The site on this BssS family protein poses a mixed chemical problem. A strand offers backbone amides and carbonyls for hydrogen bonding, while the adjoining loops mingle aromatic, aliphatic and polar side chains. The binder, a nanobody, has to suit both surfaces. All structures and binding outcomes here are computed, not measured.

Target sequence: MSKGLHINPIAGWQFKAVEHLQLVLMEISYLSTPFQNLDEAQKAPLLGLTAQEARELSEALRRSAEHLEGLQMRSPEGPKH

Starting nanobody: EVQLVESGGGLVQPGGSLRLSCAASGRTSSILMSAWYRQAPGKGRELVAGITTSGETGYADSVKGRFTISRDNAKNTLYLQMNSLRPEDTAVYYCAALALEPDPDDPDSGSLKLYWGQGTLVTVSS

Backbone model:
Amino acid sequence: MSKGLHINPIAGWQFKAVEHLQLVLMEISYLSTPFQNLDEAQKAPLLGLTAQEARELSEALRRSAEHLEGLQMRSPEGPKH
Amino acid sequence: EVQLVESGGGLVQPGGSLRLSCAASGRTSSILMSAWYRQAPGKGRELVAGITTSGETGYADSVKGRFTISRDNAKNTLYLQMNSLRPEDTAVYYCAALALEPDPDDPDSGSLKLYWGQGTLVTVSS
């Protein structure tokens, strides 16, 4: 019985800037179950980002990764600057 | 580059137990998942059990309740505890690790790379 969040692991990515569209195209591959055969990865729909959107997404991902690494989750004995 | 070395295989009677170990070395920080696969004579290789870096586990239906995958992060060692062994569990067992790496010639692309150990033979026979 499922009790929680279903998470599809990322299996790959590809980014391509396409000048005539003024978009960064983003292709994400994933596994539909966490332990299927690796050569059976699936592709999410192709997504496009403006340059501004791509910059903003990149910063959000960077900050989220730093949070997981504990840089912002350390005990707050003092301000994190 | 990740190196994987299995140990603990052998001959055991039905109903017995065995514990496999897999020591990982090299760039182990890039590993997202570790798993045990097995390949029985005349059959394809199949996933037996997997574990993520967060500790989530999954098992093939044929081994649920009998096998337990675990990991000792301090030792970079993956384990498979196999209980209530049956003759159909006879196979070469492989340790595997998944690392997410940028593609060689395209830093804007990345994909999972699968690393394998050499395998350890488990024979369940009376």
């Amino acid at each position: 019985m499922s009790k929680g969040l279903h998470i599809n692991p990322i299996a790959g990515w590809q980014f391509k800037a396409v000048e005539h569209l003024q978009l960064v195209l983003m292709e994400i591959s994933y596994l539909s179950t966490p332990f299927q055969n690796l050569d059976e990865a699936q592709k999410a729909p192709l997504l496009g980002l403006t340059a501004q959107e791509a910059r903003e997404l990149s910063e959000a991902l960077r900050r989220s990764a730093e949070h997981l690494e504990g840089l912002q989750m350390r005990s707050p004995e003092g301000p994190k600057h | 580059e990740v190196q994987l070395v299995e140990s603990g295989g052998g001959l055991v009677q039905p109903g017995g137990s065995l514990r496999l170990s897999c020591a990982a070395s090299g760039r182990t920080s890039s590993i997202l998942m570790s798993a045990w696969y097995r390949q029985a004579p005349g059959k394809g290789r199949e996933l037996v059990a997997g574990i993520t870096t967060s500790g989530e586990t999954g098992y093939a239906d044929s081994v649920k309740g009998r096998f337990t995958i675990s990991r000792d992060n301090a030792k970079n060692t993956l384990y498979l505890q196999m209980n209530s062994l049956r003759p159909e569990d006879t196979a070469v067992y492989y340790c595997a690790a998944l690392a997410l790496e940028p593609d060689p010639d395209d830093p804007d692309s990345g994909s999972l790379k699968l690393y394998w150990g050499q395998g350890t033979l488990v024979t369940v026979s009376s």

Numbering runs sequentially along each chain and follows no antibody scheme. Residues belong to the binder unless marked as the target's. Each variant is built on, and compared with, the best design so far, called the baseline.

Is changing Asp108 to Pro and Ser109 to Phe favourable or unfavourable for binding?

Prediction: Unfavourable. In the baseline's CDR3, Asp108 makes a backbone hydrogen bond with target Phe15, and Ser109 rests against target Gln14. The variant cannot be placed reliably on the target. Proline may distort the backbone pairing, but the two edits cannot be separated.

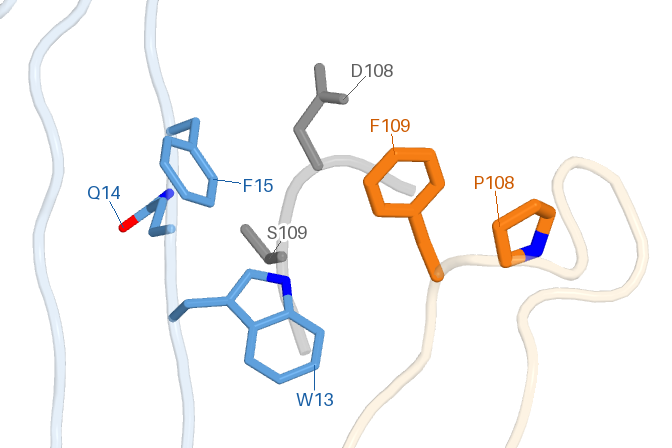
Asp108 to Pro and Ser109 to Phe are overlaid on the baseline pose, with old side chains gray, new ones orange, and target Trp13, Gln14 and Phe15 blue. In every panel, a dashed line is a polar contact in that particular model; the text follows the consensus of the predictions, so the two can differ.

Does Asp108 to Gly, with Leu114 to Ile, strengthen the binder's hold?

Prediction: No, binding gets weaker. Both sit in CDR3, where Asp108 pairs with target Phe15 and Leu114 has no consistent partner. The variant finds no dependable pose, so contacts cannot show which edit is responsible.

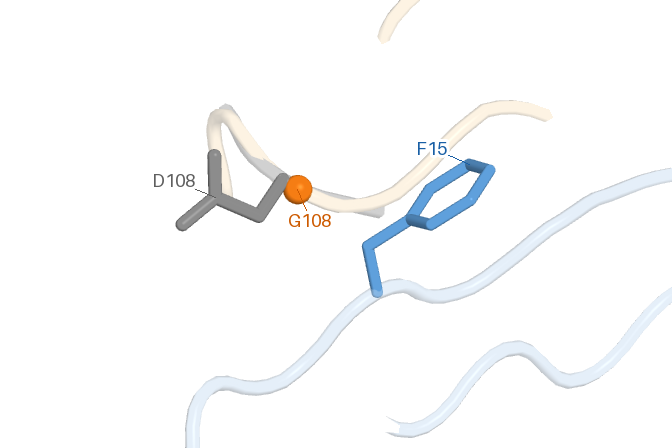
Asp108 to Gly is shown beside target Phe15.

Do Asp106 to Gly and Ser111 to Arg leave the target bound more firmly?

Prediction: No, less firmly. These CDR3 residues start at the fringe of the interface, Asp106 grazing target Gln14 and Ser111 grazing target Ala11 and Gly12. The variant's placement is uncertain, and such light contacts do not explain the loss.

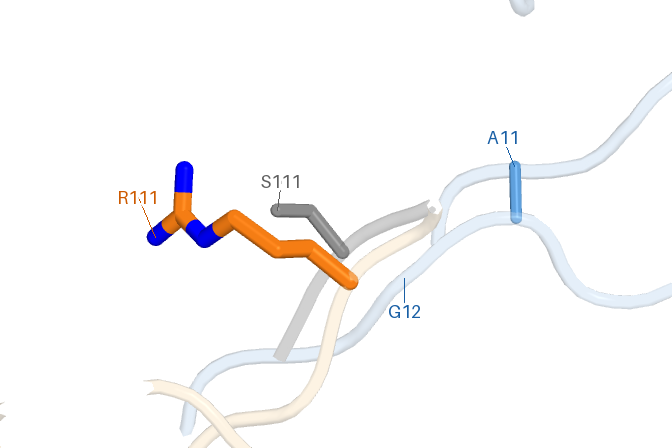
Ser111 to Arg is shown with target Ala11 and Gly12.

What is the likely effect of Glu56 to Met?

Prediction: Likely no real change. Glu56 in CDR2 has no lasting contact, whereas methionine lies against target Pro34. The added nonpolar contact brings no evident benefit, and Glu56 stays.

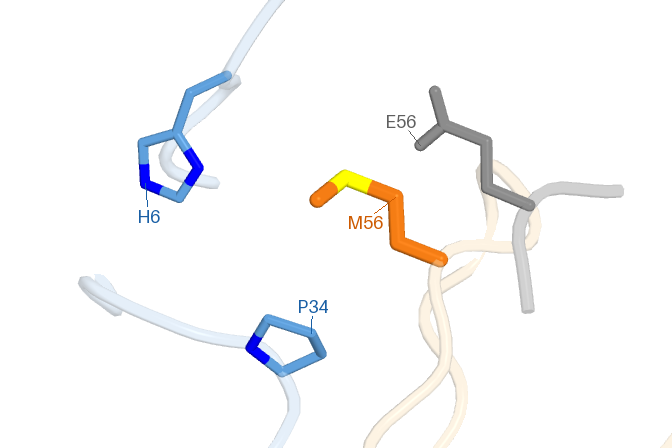
Glu56 to Met is shown with target His6 and Pro34.

Is Asp108 to Gly, on its own, favourable or unfavourable?

Prediction: Unfavourable. The baseline pairs this position with target Phe15, but with glycine no reliable pose emerges. Glycine allows many more backbone conformations, so it may raise the cost of ordering CDR3 against the strand.

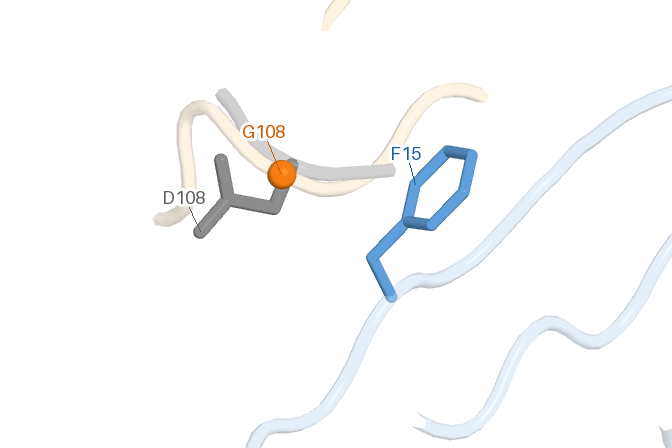
The single edit Asp108 to Gly appears near target Phe15.

Does combining Asp108 to Gly with Gly110 to Val tighten the hold?

Prediction: No, it weakens. In the baseline, these CDR3 positions bond to the backbone of target Phe15 and Trp13, respectively. The variant has no convincing placement. Since Gly108 does the same alone, valine's part is unclear.

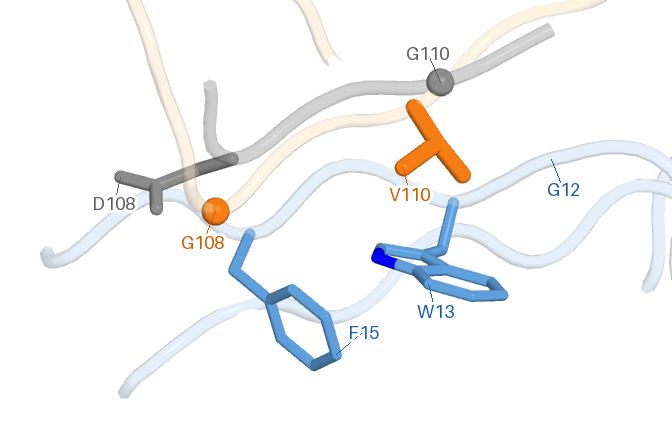
Asp108 to Gly and Gly110 to Val appear with target Gly12, Trp13 and Phe15.

Is the target held more firmly after Gly58 to Arg and Gly110 to Ala?

Prediction: Yes, more firmly. Gly58 in CDR2 only brushes target Phe35, while arginine lies against it. Ala110 keeps the backbone bond to target Trp13 and adds packing there. Target Phe35 also gains Glu56 as a neighbour and loses framework Leu47. Both new side chains plausibly cover aromatic surface that glycine leaves open, though neither can take sole credit. Both edits enter the baseline.

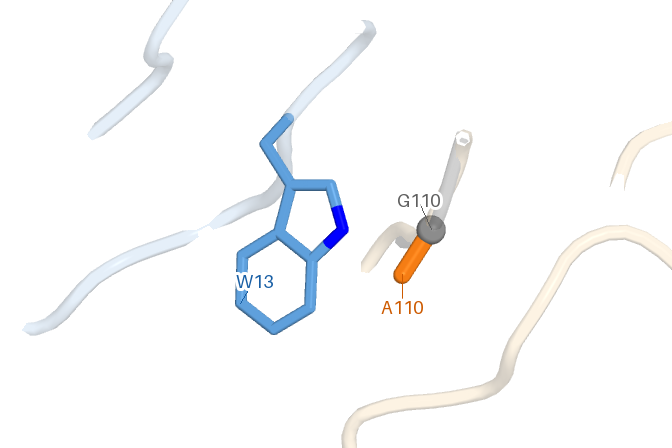
Gly110 to Ala is shown beside target Trp13.

What is likely to follow from Leu32 to Ile and Ala110 to Phe?

Prediction: Likely a loss in binding. Leu32 in CDR1 sits against target Pro9, whereas isoleucine only skims target Pro9 and Ile10. Phe110 retains the bond and packing with target Trp13, but Asp108 loses its backbone bond to target Phe15. The bulky ring may push the neighbouring backbone out of line.

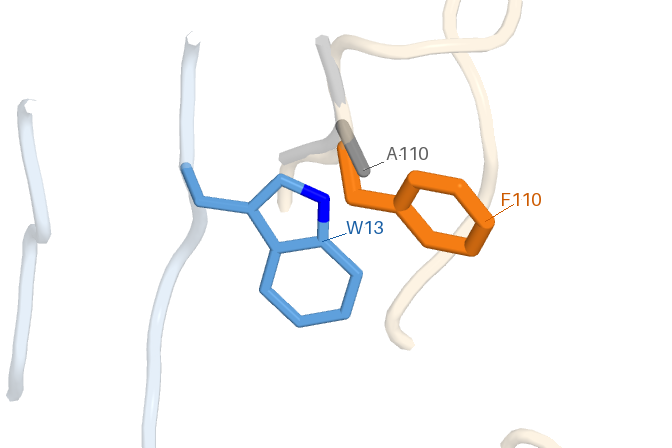
Ala110 to Phe is shown beside target Trp13.

Are Arg58 to Ser and Ala110 to Val together favourable or unfavourable?

Prediction: Strongly unfavourable. Arg58 and Ala110 cover target Phe35 and Trp13, and replacing both leaves no trustworthy pose. Serine may be too short and branched valine too wide, although their shares of the loss are unknown.

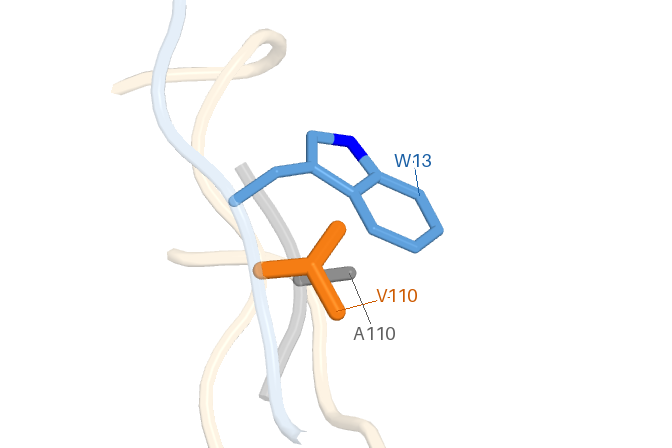
Ala110 to Val is shown beside target Trp13.

Does Leu98 to Lys strengthen the binder's grip?

Prediction: Yes, it strengthens binding. Leu98 in CDR3 contacts target Leu38. Lysine preserves that contact and adds hydrogen bonds to the backbone of target Pro34 and Gln36. Its hydrocarbon stem apparently stands in for leucine while its amino group reaches the loop's carbonyls. Lys98 is carried forward.

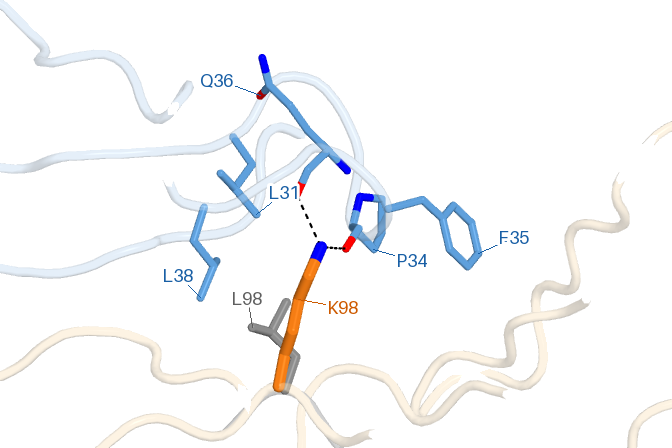
Leu98 to Lys appears among target Leu31, Pro34, Phe35, Gln36 and Leu38.

Do Asp108 to Gly and Ala110 to Val hold the target more firmly than this baseline does?

Prediction: No, less firmly. The backbone bonds to target Phe15 and Trp13 survive, and valine still meets that tryptophan, but Ser109 loses its packing against target Gln14. A looser backbone or a wider side chain could subtly shift the segment even with its pairing intact.

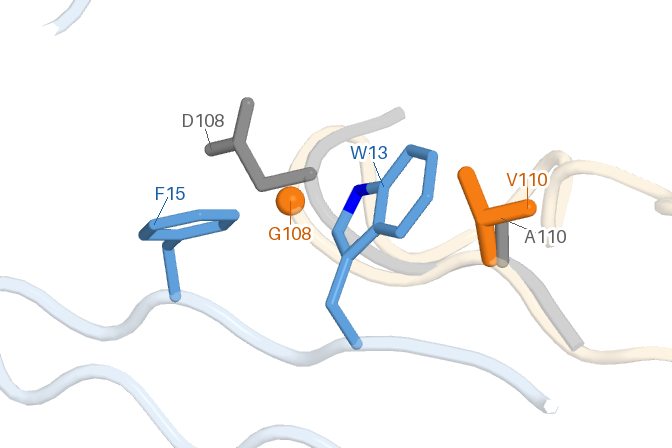
Asp108 to Gly and Ala110 to Val appear with target Trp13 and Phe15.

What is the likely effect of Ser109 to Gln with Ala110 to Met?

Prediction: Likely a loss in binding. Like serine in this baseline, Gln109 both touches and hydrogen-bonds to target Gln14. Met110 likewise keeps alanine's interactions with target Trp13. The contacts therefore leave this result unexplained.

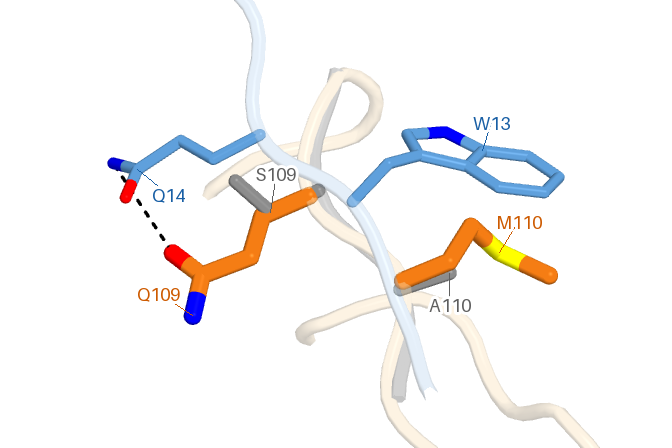
Ser109 to Gln and Ala110 to Met appear with target Trp13 and Gln14.

Is Arg58 to Phe, paired with Lys113 to Gln, favourable or unfavourable?

Prediction: Neither; it looks neutral. Phenylalanine meets target Phe35 as arginine does, and position 113 in CDR3 stays in glancing contact with target Leu38. This suggests that covering the ring matters more than charge at position 58. The baseline is unchanged.

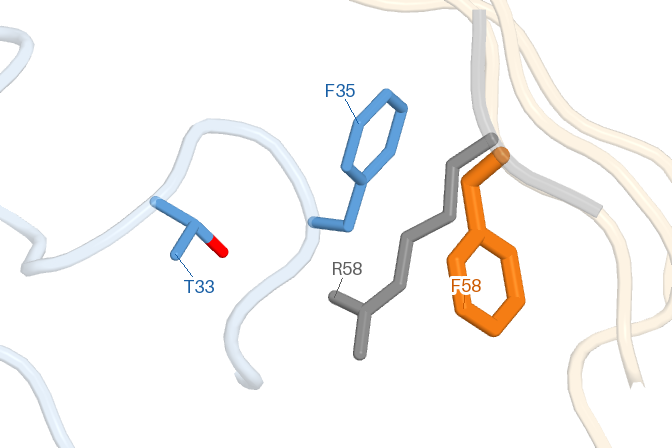
Arg58 to Phe is shown with target Thr33 and Phe35.

Does Gly50 to Lys strengthen the hold on the target?

Prediction: No, binding gets weaker. Gly50 in CDR2 scarcely reaches target Phe35, while lysine presses against it and hydrogen-bonds to its backbone. These gains do not account for the outcome. Crowding, or the cost of stripping water from a charge, may outweigh them.

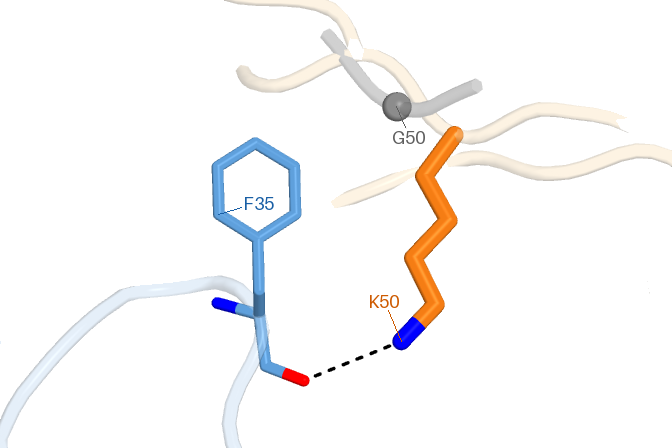
Gly50 to Lys is shown beside target Phe35.

Do Leu32 to Ile and Asp108 to Asn leave the target more firmly bound?

Prediction: Yes, more firmly. Asn108 keeps the backbone bond to target Phe15 and now also nestles against that residue. Ile32 trades leucine's packing against target Pro9 for faint contact with target Pro9 and Pro34. A neutral amide may sit beside an aromatic ring more easily than a carboxylate, but neither edit is tested alone. Both join the baseline.

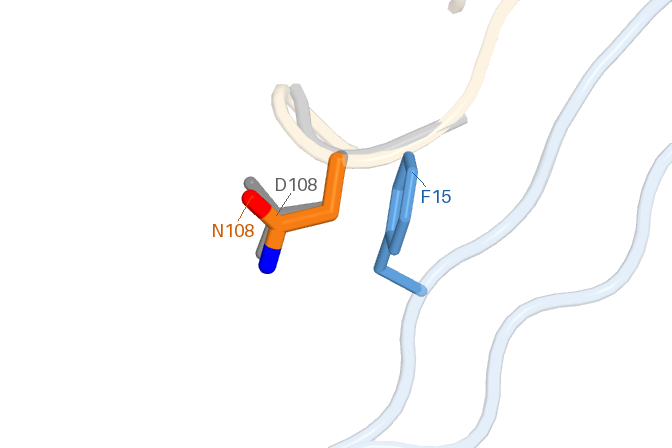
Asp108 to Asn is shown beside target Phe15.

What is likely to follow from Arg58 to Tyr and Leu100 to Asp?

Prediction: Likely a large loss in binding. In the baseline, Arg58 covers target Phe35 and Leu100 in CDR3 lies against target Trp13; the variant cannot be positioned with confidence. Because phenylalanine appears tolerated at 58, suspicion falls on putting a charge in place of nonpolar Leu100, though that remains an inference.

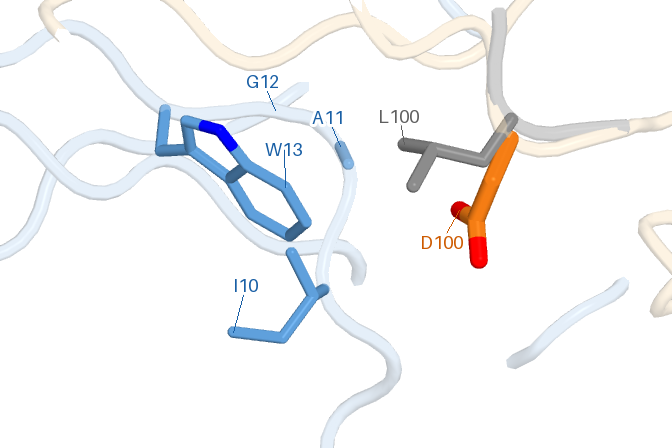
Leu100 to Asp is overlaid on the baseline pose near target Ile10, Ala11, Gly12 and Trp13.

The best design overall carries Leu32 to Ile, Gly58 to Arg, Leu98 to Lys, Asp108 to Asn and Gly110 to Ala. It is predicted to bind far better than the start, with moderate confidence in the modelled interface.

Final nanobody: EVQLVESGGGLVQPGGSLRLSCAASGRTSSIIMSAWYRQAPGKGRELVAGITTSGETRYADSVKGRFTISRDNAKNTLYLQMNSLRPEDTAVYYCAAKALEPDPDDPNSASLKLYWGQGTLVTVSS

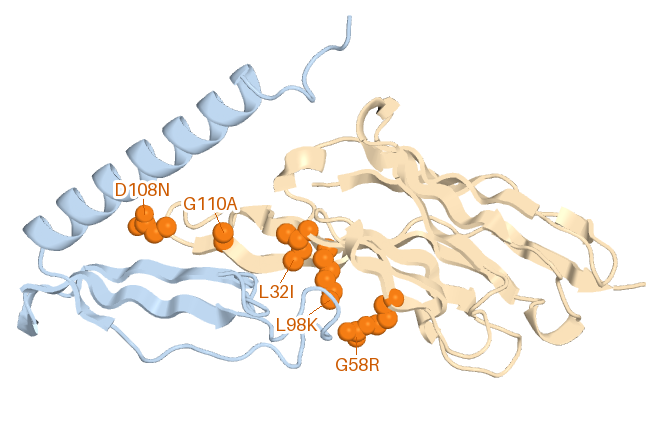
The whole final complex shows the target in pale blue and the binder in pale orange, with side chains that differ from the start as orange spheres.

Along the target's strand, the predictions favour a CDR3 whose positions 108, 110 and 112 pair backbone to backbone with target Phe15, Trp13 and Ala11. The preferred combination has asparagine at 108, small serine and alanine at 109 and 110, and nonpolar leucines at 100 and 112. At the target's loop, they favour Lys98, which reaches backbone carbonyls while touching target Leu38, and a large side chain such as arginine or phenylalanine at 58, which joins Met33, Thr52 and Glu56 around target Phe35.

The predictions disfavour glycine at 108 and lysine at 50. On the less direct evidence of paired edits, they also argue against proline at 108, larger residues at 109 to 111, serine at 58 and aspartate at 100.